Target, a ParB N-terminal domain-containing protein from Actinomycetes (possibly one domain of it): MTTNPLGLPLIDDVAGYAPRHEVTDPDKADDLAKDMAARGWQGAPLVVHRDYVQALTGVHRLAAAEEAEIAVPGVDVEELLAACDIDLWERRDSDLADLDLDEVLETLLAELPADVQTAYGIDLR

Starting design, an 85-residue minibinder: SEERIINKFAEGIRPRLERELGDKGEEVYRVMIRLFRRMLREAFEELGGGSLSRRERLRVISRVKREFLKIVHEVIDRIKEEERQ

This is the structural model for those sequences.
């Protein structure tokens, strides 16, 4: 079951989006793939940047879902930030103008309330 | 199902190219997708051709997608730079 506590518009399937990095724990990805084959998608949608076709969270969940051949629900990072009163492009054009976009996104995701970060699987470590 | 993943990614790239590059967007999209598929073919051949497992192939696709996005950004920037001159 997909959780979505802020009620953000869901993107039906973001399988195929590019992850930020490669899988670092192949056993975790394999276990997730087996669980997904049995139960479908569970938990929060992936946070993505739709215009950039990039998945910002869930590297292992994305890999697992692609292997299990199930649809991957997503929410757009601009919508998530906006729901928490953060305007990505305004910030990028003002106080974060010296950062590249990846750094801007990491900074702004870290500014989200901690319970929102947990609810959407945002783990910047 | 690898083809579904590849097509989903490619379809996601088109709107950005059209928005950023206007009437050049469709032509650039076609060229860029041919490059992407060539990059995939070369990566598969370099790493063992038909001997890769499905999981290994998905990992290669994932890596090539990340590499390709950097090229997309560079191409957009270069074309916009040329238009300003």
């Amino acid at each position: 079951m997909t959780t979505n506590p802020l009620g953000l518009p869901l993107i039906d399937d973001v399988a195929g989006y590019a992850p930020r990095h490669e899988v670092t724990d192949p056993d975790k990805a394999d276990d997730l793939a087996k669980d997904m084959a049995a139960r479908g998608w569970q938990g929060a949608p992936l946070v993505v940047h739709r215009d950039y076709v990039q998945a910002l969270t869930g590297v292992h969940r994305l890999a697992a879902a692609e292997e299990a051949e199930i649809a991957v629900p997503g929410v757009d990072v601009e919508e998530l930030l906006a729901a928490c009163d953060i305007d990505l492009w305004e910030r990028r054009d003002s106080d974060l103008a010296d950062l590249d976009l990846d750094e801007v996104l990491e900074t702004l995701l870290a500014e989200l309330p901690a319970d929102v970060q947990t609810a959407y699987g945002i783990d910047l470590r | 199902s690898e083809e579904r993943i590849i097509n989903k990614f490619a379809e996601g790239i088109r709107p950005r190219l059209e928005r950023e590059l206007g009437d050049k967007g469709e032509e650039v999209y076609r060229v860029m997708i041919r490059l992407f598929r060539r990059m995939l073919r070369e990566a598969f051949e370099e790493l063992g051709g038909g001997s890769l497992s499905r999981r290994e192939r998905l990992r290669v696709i994932s890596r090539v997608k990340r590499e390709f996005l950097k090229i997309v950004h560079e191409v957009i920037d270069r074309i916009k730079e040329e238009e300003r001159q």

The site includes a target loop from Asp13 to Val23, a patch from Asp51 to Gln54, and the acidic Asp30, Glu66, Glu67 and Glu69. The binder faces it with helices 1 and 3. Every structure and shift in binding here is computed, not measured. Each variant makes changes to the incumbent, the best binder so far, and is compared with it.

## Variant 1

Q: Binder Lys8 touches target Asp13, Arg59 touches target Val23, and Arg66 lies along target Pro19, His21 and Glu22. Claim: the K8P, R59M, R66H variant and the incumbent are predicted to bind about equally. True or false?

A: False; predicted binding is far worse, and no reliable docking emerges. Proline may disrupt helix 1, though the three changes cannot be separated.

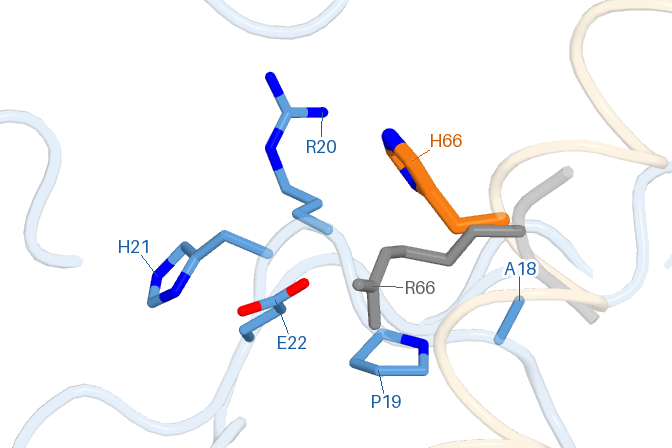
R66H beside target Pro19, His21 and Glu22, with the old side chain gray, the new one orange and target residues blue. Only one of the repeated predictions is pictured each time, with dashes for its possible hydrogen bonds; the discussion ignores those that don't recur across predictions.

## Variant 2

Q: Binder Arg16 rests on target Tyr52, Arg54 engages target Glu66, Glu67 and Glu69, and Arg55 forms salt bridges with target Asp30 and Glu67. Is the R16I, R54V, R55N variant predicted to bind more strongly?

A: No, it appears to bind more weakly. Ile16 spreads over target Asp51 to Val53, but Val54 loses steady contact and Asn55 offers hydrogen bonds in place of salt bridges. Removing positive charge opposite an acidic patch is a likely cost.

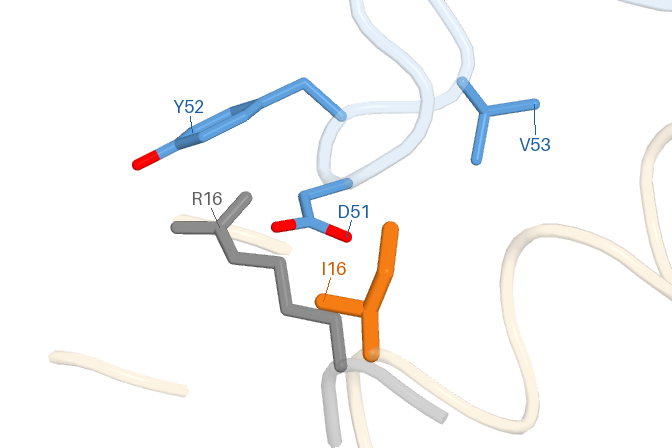
R16I beside target Asp51, Tyr52 and Val53.

## Variant 3

Q: Binder Ile13 touches target Val53, while Arg54 and Arg55 pair with the target's acidic patch. In which direction do I13M, R54Y and R55H push predicted binding?

A: Downward. Met13 still meets target Val53, Tyr54 hydrogen-bonds to target Glu69, and His55 to target Glu67. These largely neutral side chains probably cannot replace the arginines' charge attraction.

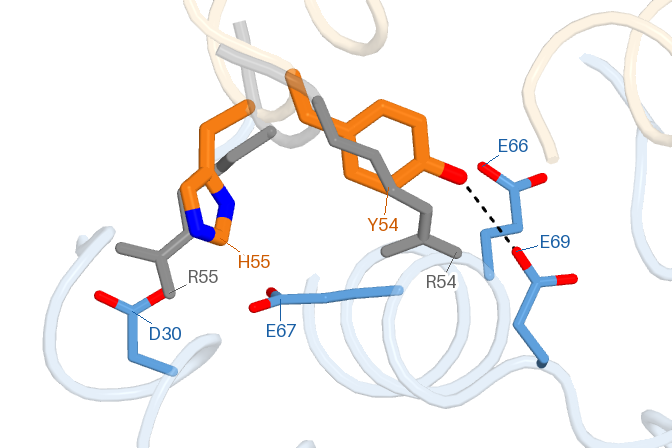
R54Y and R55H beside target Asp30, Glu66, Glu67 and Glu69.

## Variant 4

Q: Binder Ile5 touches target Gly16 and Glu66, and Arg59 touches target Val23. Claim: I5V with R59K leaves predicted binding about equal. True or false?

A: False; the prediction is far worse. Val5 retains only target Glu66, Lys59 finds no lasting partner, and binder Arg55 loses its salt bridge to target Glu67. Lysine keeps the charge, so covering target Val23 may matter more than charge here.

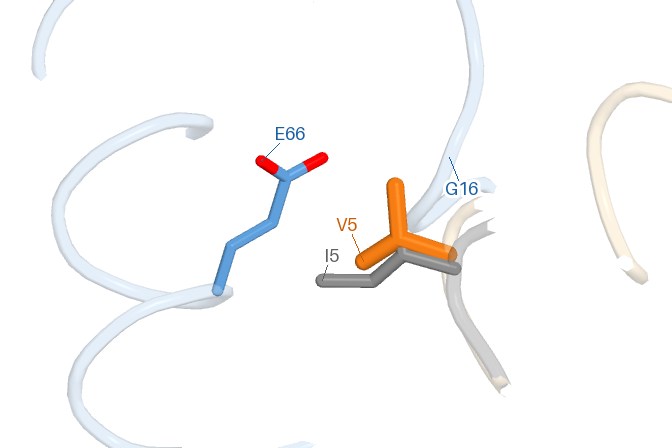
I5V beside target Gly16 and Glu66.

## Variant 5

Q: Binder Ile5 touches target Gly16 and Glu66, and Leu69 touches target Ala18. Binder Lys65 hydrogen-bonds to the backbone of target Gly16 and Tyr17 and pairs with target Glu66. Is the I5R, K65G, L69F variant predicted to bind more strongly?

A: No, it appears far weaker, with no trustworthy placement on the target. One plausible cause is glycine, which removes the lysine's bonds and tends to destabilize helices.

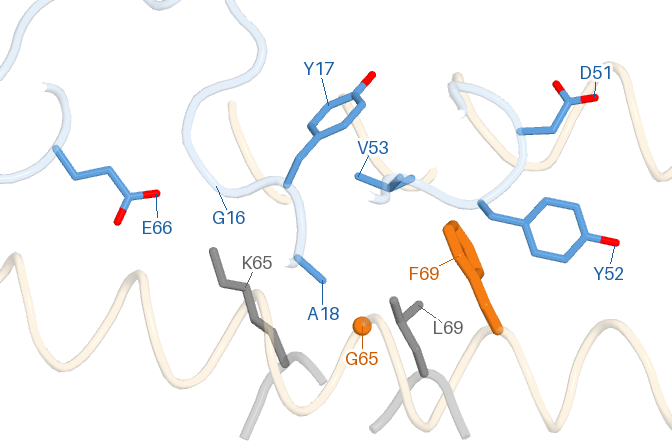
L69F and K65G beside target Gly16 to Ala18, Asp51 to Val53, and Glu66.

## Variant 6

Q: Binder Lys65 links the target loop's backbone to target Glu66, and Arg66 lies along target Pro19, His21 and Glu22. In which direction do K65R and R66Y push predicted binding?

A: Nowhere; it stays about level, and the incumbent remains. Arg65 reproduces the lysine's bonds, while Tyr66 covers target Pro19, Arg20 and His21. Binder Lys8 gains bonds to target Asp13 and Ala15, perhaps offset by contacts lost at binder Ile5 and Arg54.

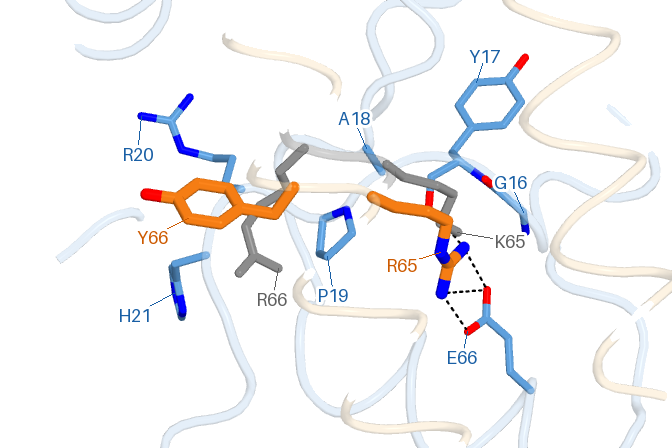
K65R and R66Y beside target Gly16 to His21 and Glu66.

## Variant 7

Q: Binder Ser1 hydrogen-bonds to target Glu69, Phe9 rests on target Val53, and Arg55 pairs with target Asp30 and Glu67. Claim: the S1A, F9V, R55M variant is predicted to bind about as well as the incumbent. True or false?

A: False; it is predicted to bind far worse. Ala1 and Met55 only graze the target, and Val9 meets target Gly16 instead of Val53. Lost polar bonds and lost nonpolar cover may both contribute.

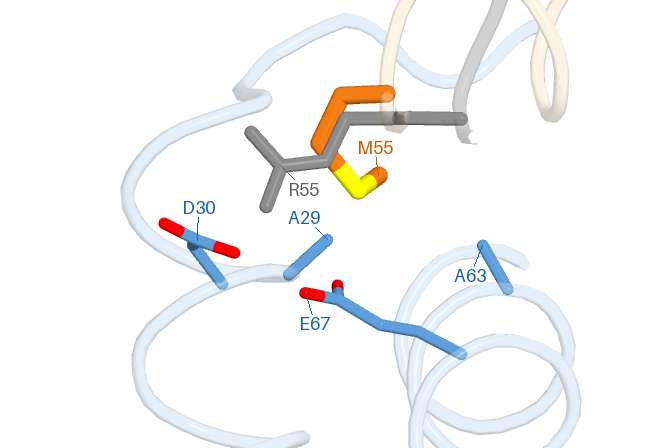
R55M beside target Ala29, Asp30, Ala63 and Glu67.

## Variant 8

Q: Binder Arg4 pairs with target Asp13, Arg54 with target Glu69, and Lys65 with target Glu66. Is the R4N, R54Q, K65W variant predicted to bind more strongly?

A: No, it appears far weaker, and no dependable complex is modelled. Each change removes a positive charge facing an acid, and tryptophan may also crowd the target loop.

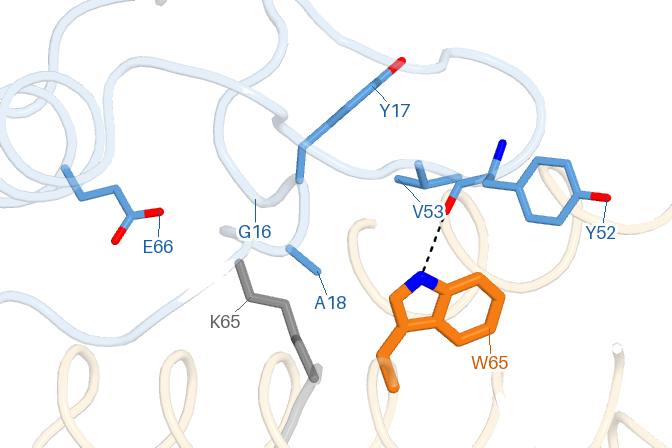
K65W beside target Gly16 to Ala18, Tyr52, Val53 and Glu66.

## Variant 9

Q: Binder Lys8 touches target Asp13, Arg55 pairs with target Asp30 and Glu67, and Leu69 touches target Ala18. In which direction do K8R, R55L and L69F push predicted binding?

A: Steeply downward, leaving no credible bound arrangement. Leucine cannot form salt bridges, and phenylalanine may be too large beside target Ala18, but neither explanation is tested alone.

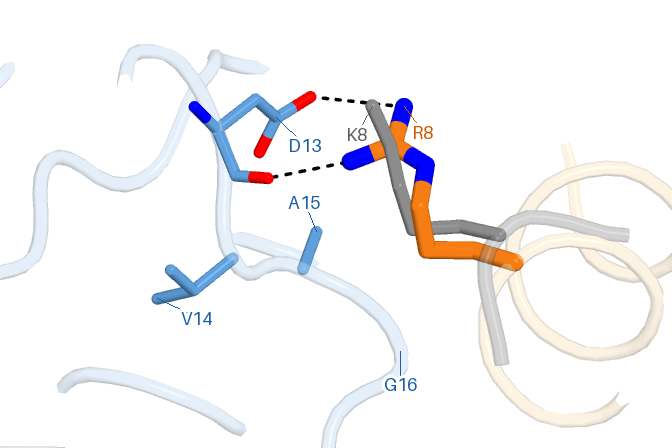
K8R beside target Asp13 to Gly16.

## Variant 10

Q: Binder Phe9 rests on target Val53, and His73 on target Tyr52. Claim: F9L with H73M leaves predicted binding about equal. True or false?

A: False; the prediction is far worse. Both new side chains keep the same partners, so the contacts do not explain the size of the drop. The shape of Phe9's ring may matter.

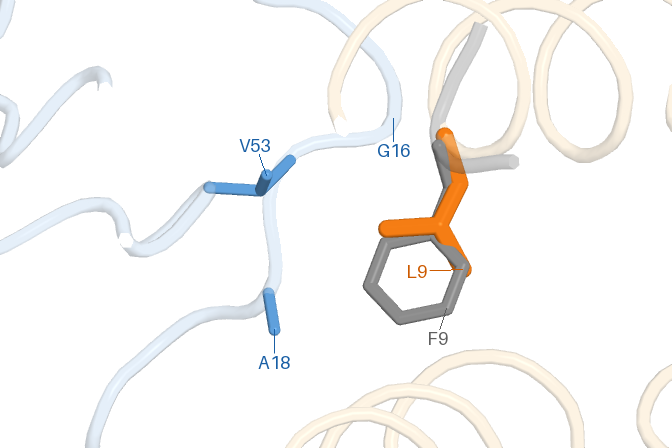
F9L beside target Gly16, Ala18 and Val53.

## Variant 11

Q: Binder Ile5 touches target Gly16 and Glu66, Phe9 touches target Val53, and Arg66 lies along the target loop. Is the I5F, F9Y, R66W variant predicted to bind more strongly?

A: No, it appears far weaker. The rings keep the old partners, with Phe5 adding target Ala15 and Tyr9 adding target Ala18. However, binder Arg4 and Lys65 lose their salt bridges, suggesting that the extra bulk displaces useful neighbours.

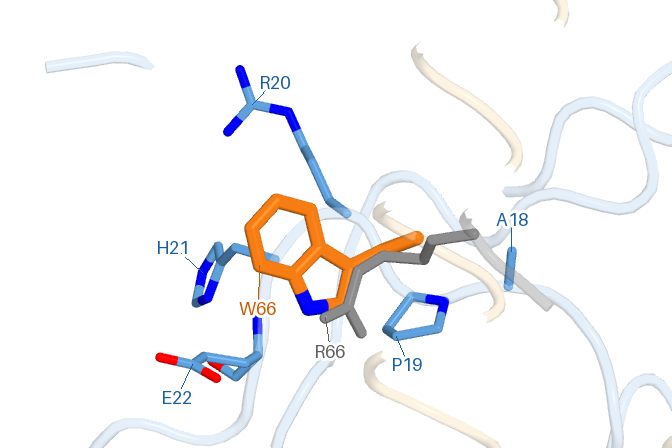
R66W beside target Ala18 to Glu22.

## Variant 12

Q: Binder Ile5 touches target Gly16 and Glu66, Leu58 touches target Glu67, and His73 touches target Tyr52. In which direction do I5V, L58A and H73N push predicted binding?

A: Nowhere much, so the incumbent stays. Val5 keeps target Glu66, Asn73 keeps target Tyr52, and Ala58 falls out of steady contact. These positions seem tolerant, which makes R59K the likelier cause of variant 4's drop.

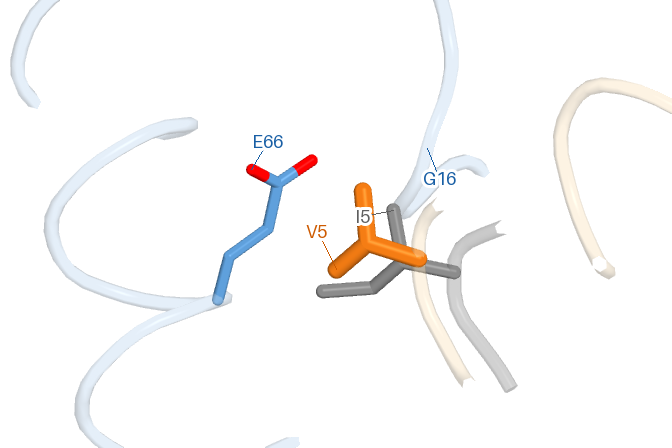
I5V beside target Gly16 and Glu66.

## Variant 13

Q: Binder Gly12 only brushes target Val53, and Phe44, in helix 2, has no lasting contact with the target. Claim: G12L with F44K leaves predicted binding about equal. True or false?

A: False; predicted binding is far worse. Leu12 reaches target Gly16, Tyr17 and Val53, while Lys44 stays off the interface. The contacts explain little, but if Phe44 supports the binder's core, a charge there could unsettle the fold.

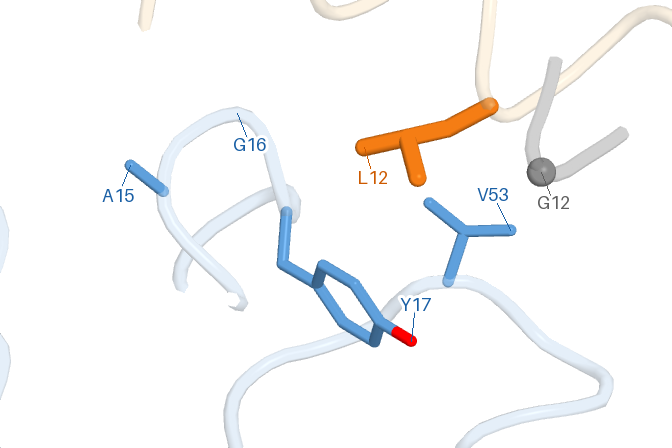
G12L beside target Ala15, Gly16, Tyr17 and Val53.

## Variant 14

Q: Binder Arg59 touches target Val23, Lys65 bonds to the target loop and Glu66, and Arg66 lies along that loop. Is the R59L, K65R, R66Y variant predicted to bind more strongly?

A: Yes, it appears to, and all three changes pass into the new incumbent. Leu59 sits against target Val23, while Arg65 and Tyr66 make the same contacts as in variant 6. That variant lacks only R59L and comes out level, so leucine makes the difference in this setting. Its compact, nonpolar side chain probably suits valine better than a long, charged one.

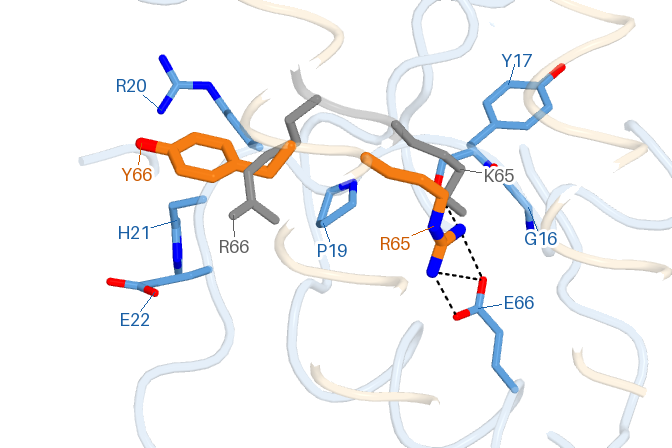
K65R and R66Y beside target Gly16, Tyr17, Pro19 to Glu22, and Glu66.

## Variant 15

Q: Binder Gly12 is only just in contact with target Val53, and His73 rests on target Tyr52. In which direction do G12L and H73N push predicted binding?

A: Upward, and the incumbent takes both changes. Leu12 nestles against target Tyr17 and Val53, Asn73 loses steady contact, and binder Arg63 now touches target Glu22. Leucine plausibly fills a gap and steadies the helix, though it is not tested alone. This also casts suspicion on F44K in variant 13.

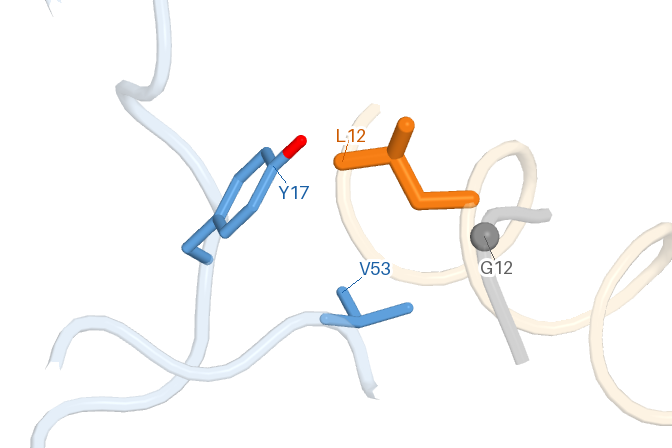
G12L beside target Tyr17 and Val53.

## Variant 16

Q: Binder Arg55 now lies against target Asp30 and Glu67, Leu59 against target Val23, and Tyr66 against target Pro19, Arg20 and His21. Claim: R55H, L59F and Y66F leave predicted binding about equal. True or false?

A: False; the prediction is far worse. His55 hydrogen-bonds to both acids, Phe59 extends to target Pro26, Ala29 and Ala63, and Phe66 loses target Arg20. Lost charge, excess bulk or the missing hydroxyl could each outweigh the added contact.

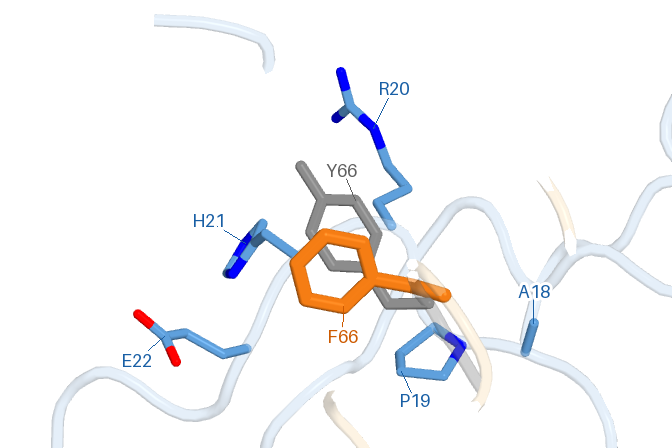
Y66F beside target Ala18 to Glu22.

## Variant 17

Q: Binder Ile5 touches target Glu66, Leu12 touches target Tyr17 and Val53, and Arg54 bonds to target Glu67 and Glu69. Is the I5Y, L12F, R54Q variant predicted to bind more strongly?

A: No, it appears comparable, and the incumbent holds. Tyr5 hydrogen-bonds to the backbone of target Glu66, and Phe12 adds target Gly16. Gln54 only skims target Glu69, and binder Lys8 loses its hydrogen bonds to the target backbone, so gains and losses may cancel.

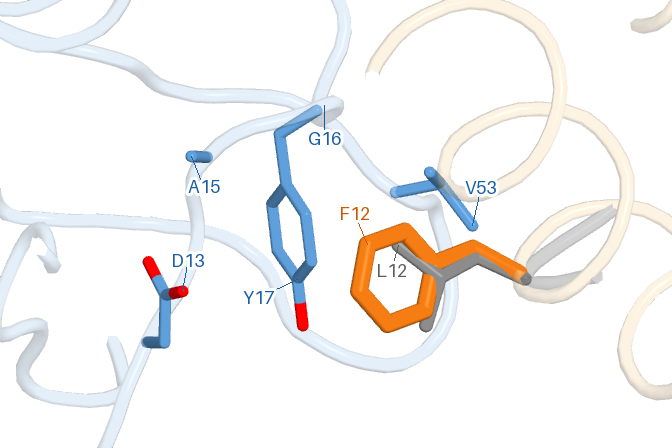
L12F beside target Asp13, Ala15, Gly16, Tyr17 and Val53.

## What the predictions favor

The best design is variant 15, carrying G12L, R59L, K65R, R66Y and H73N. Its interface is modelled with confidence, and its predicted binding is far better than that of the start.

Final design: SEERIINKFAELIRPRLERELGDKGEEVYRVMIRLFRRMLREAFEELGGGSLSRRERLLVISRVRYEFLKIVNEVIDRIKEEERQ

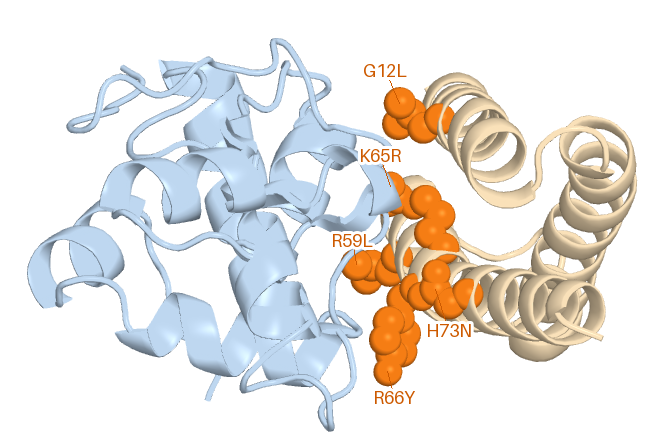
The final complex, with the target pale blue, the binder pale orange and side chains that differ from the start as orange spheres.

The predictions favor well-fitted nonpolar side chains against the target's valines. Binder Leu59 against target Val23 has the clearest support. Binder Phe9, Leu12 and Ile13 surround target Val53, with Leu12 also meeting target Tyr17. Along the target loop, binder Tyr66 covers Pro19 to His21, and Leu69 touches Ala18.

The target's acids appear to want long, positive side chains: lysine at binder position 8 for Asp13, arginine at 55 for Asp30 and Glu67, and arginine or lysine at 65 for Glu66 and the loop backbone. Binder Arg54 pairs with target Glu69 but seems replaceable alongside other changes, and binder positions 5, 58 and 73 show some latitude.

The predictions argue against replacing binder Phe9 or Arg55, removing the charge at 65, placing lysine at 44 or 59, enlarging 59 or 69 to phenylalanine, and putting proline in helix 1. These cautions all come from combined changes, so the blame for any single one remains an inference.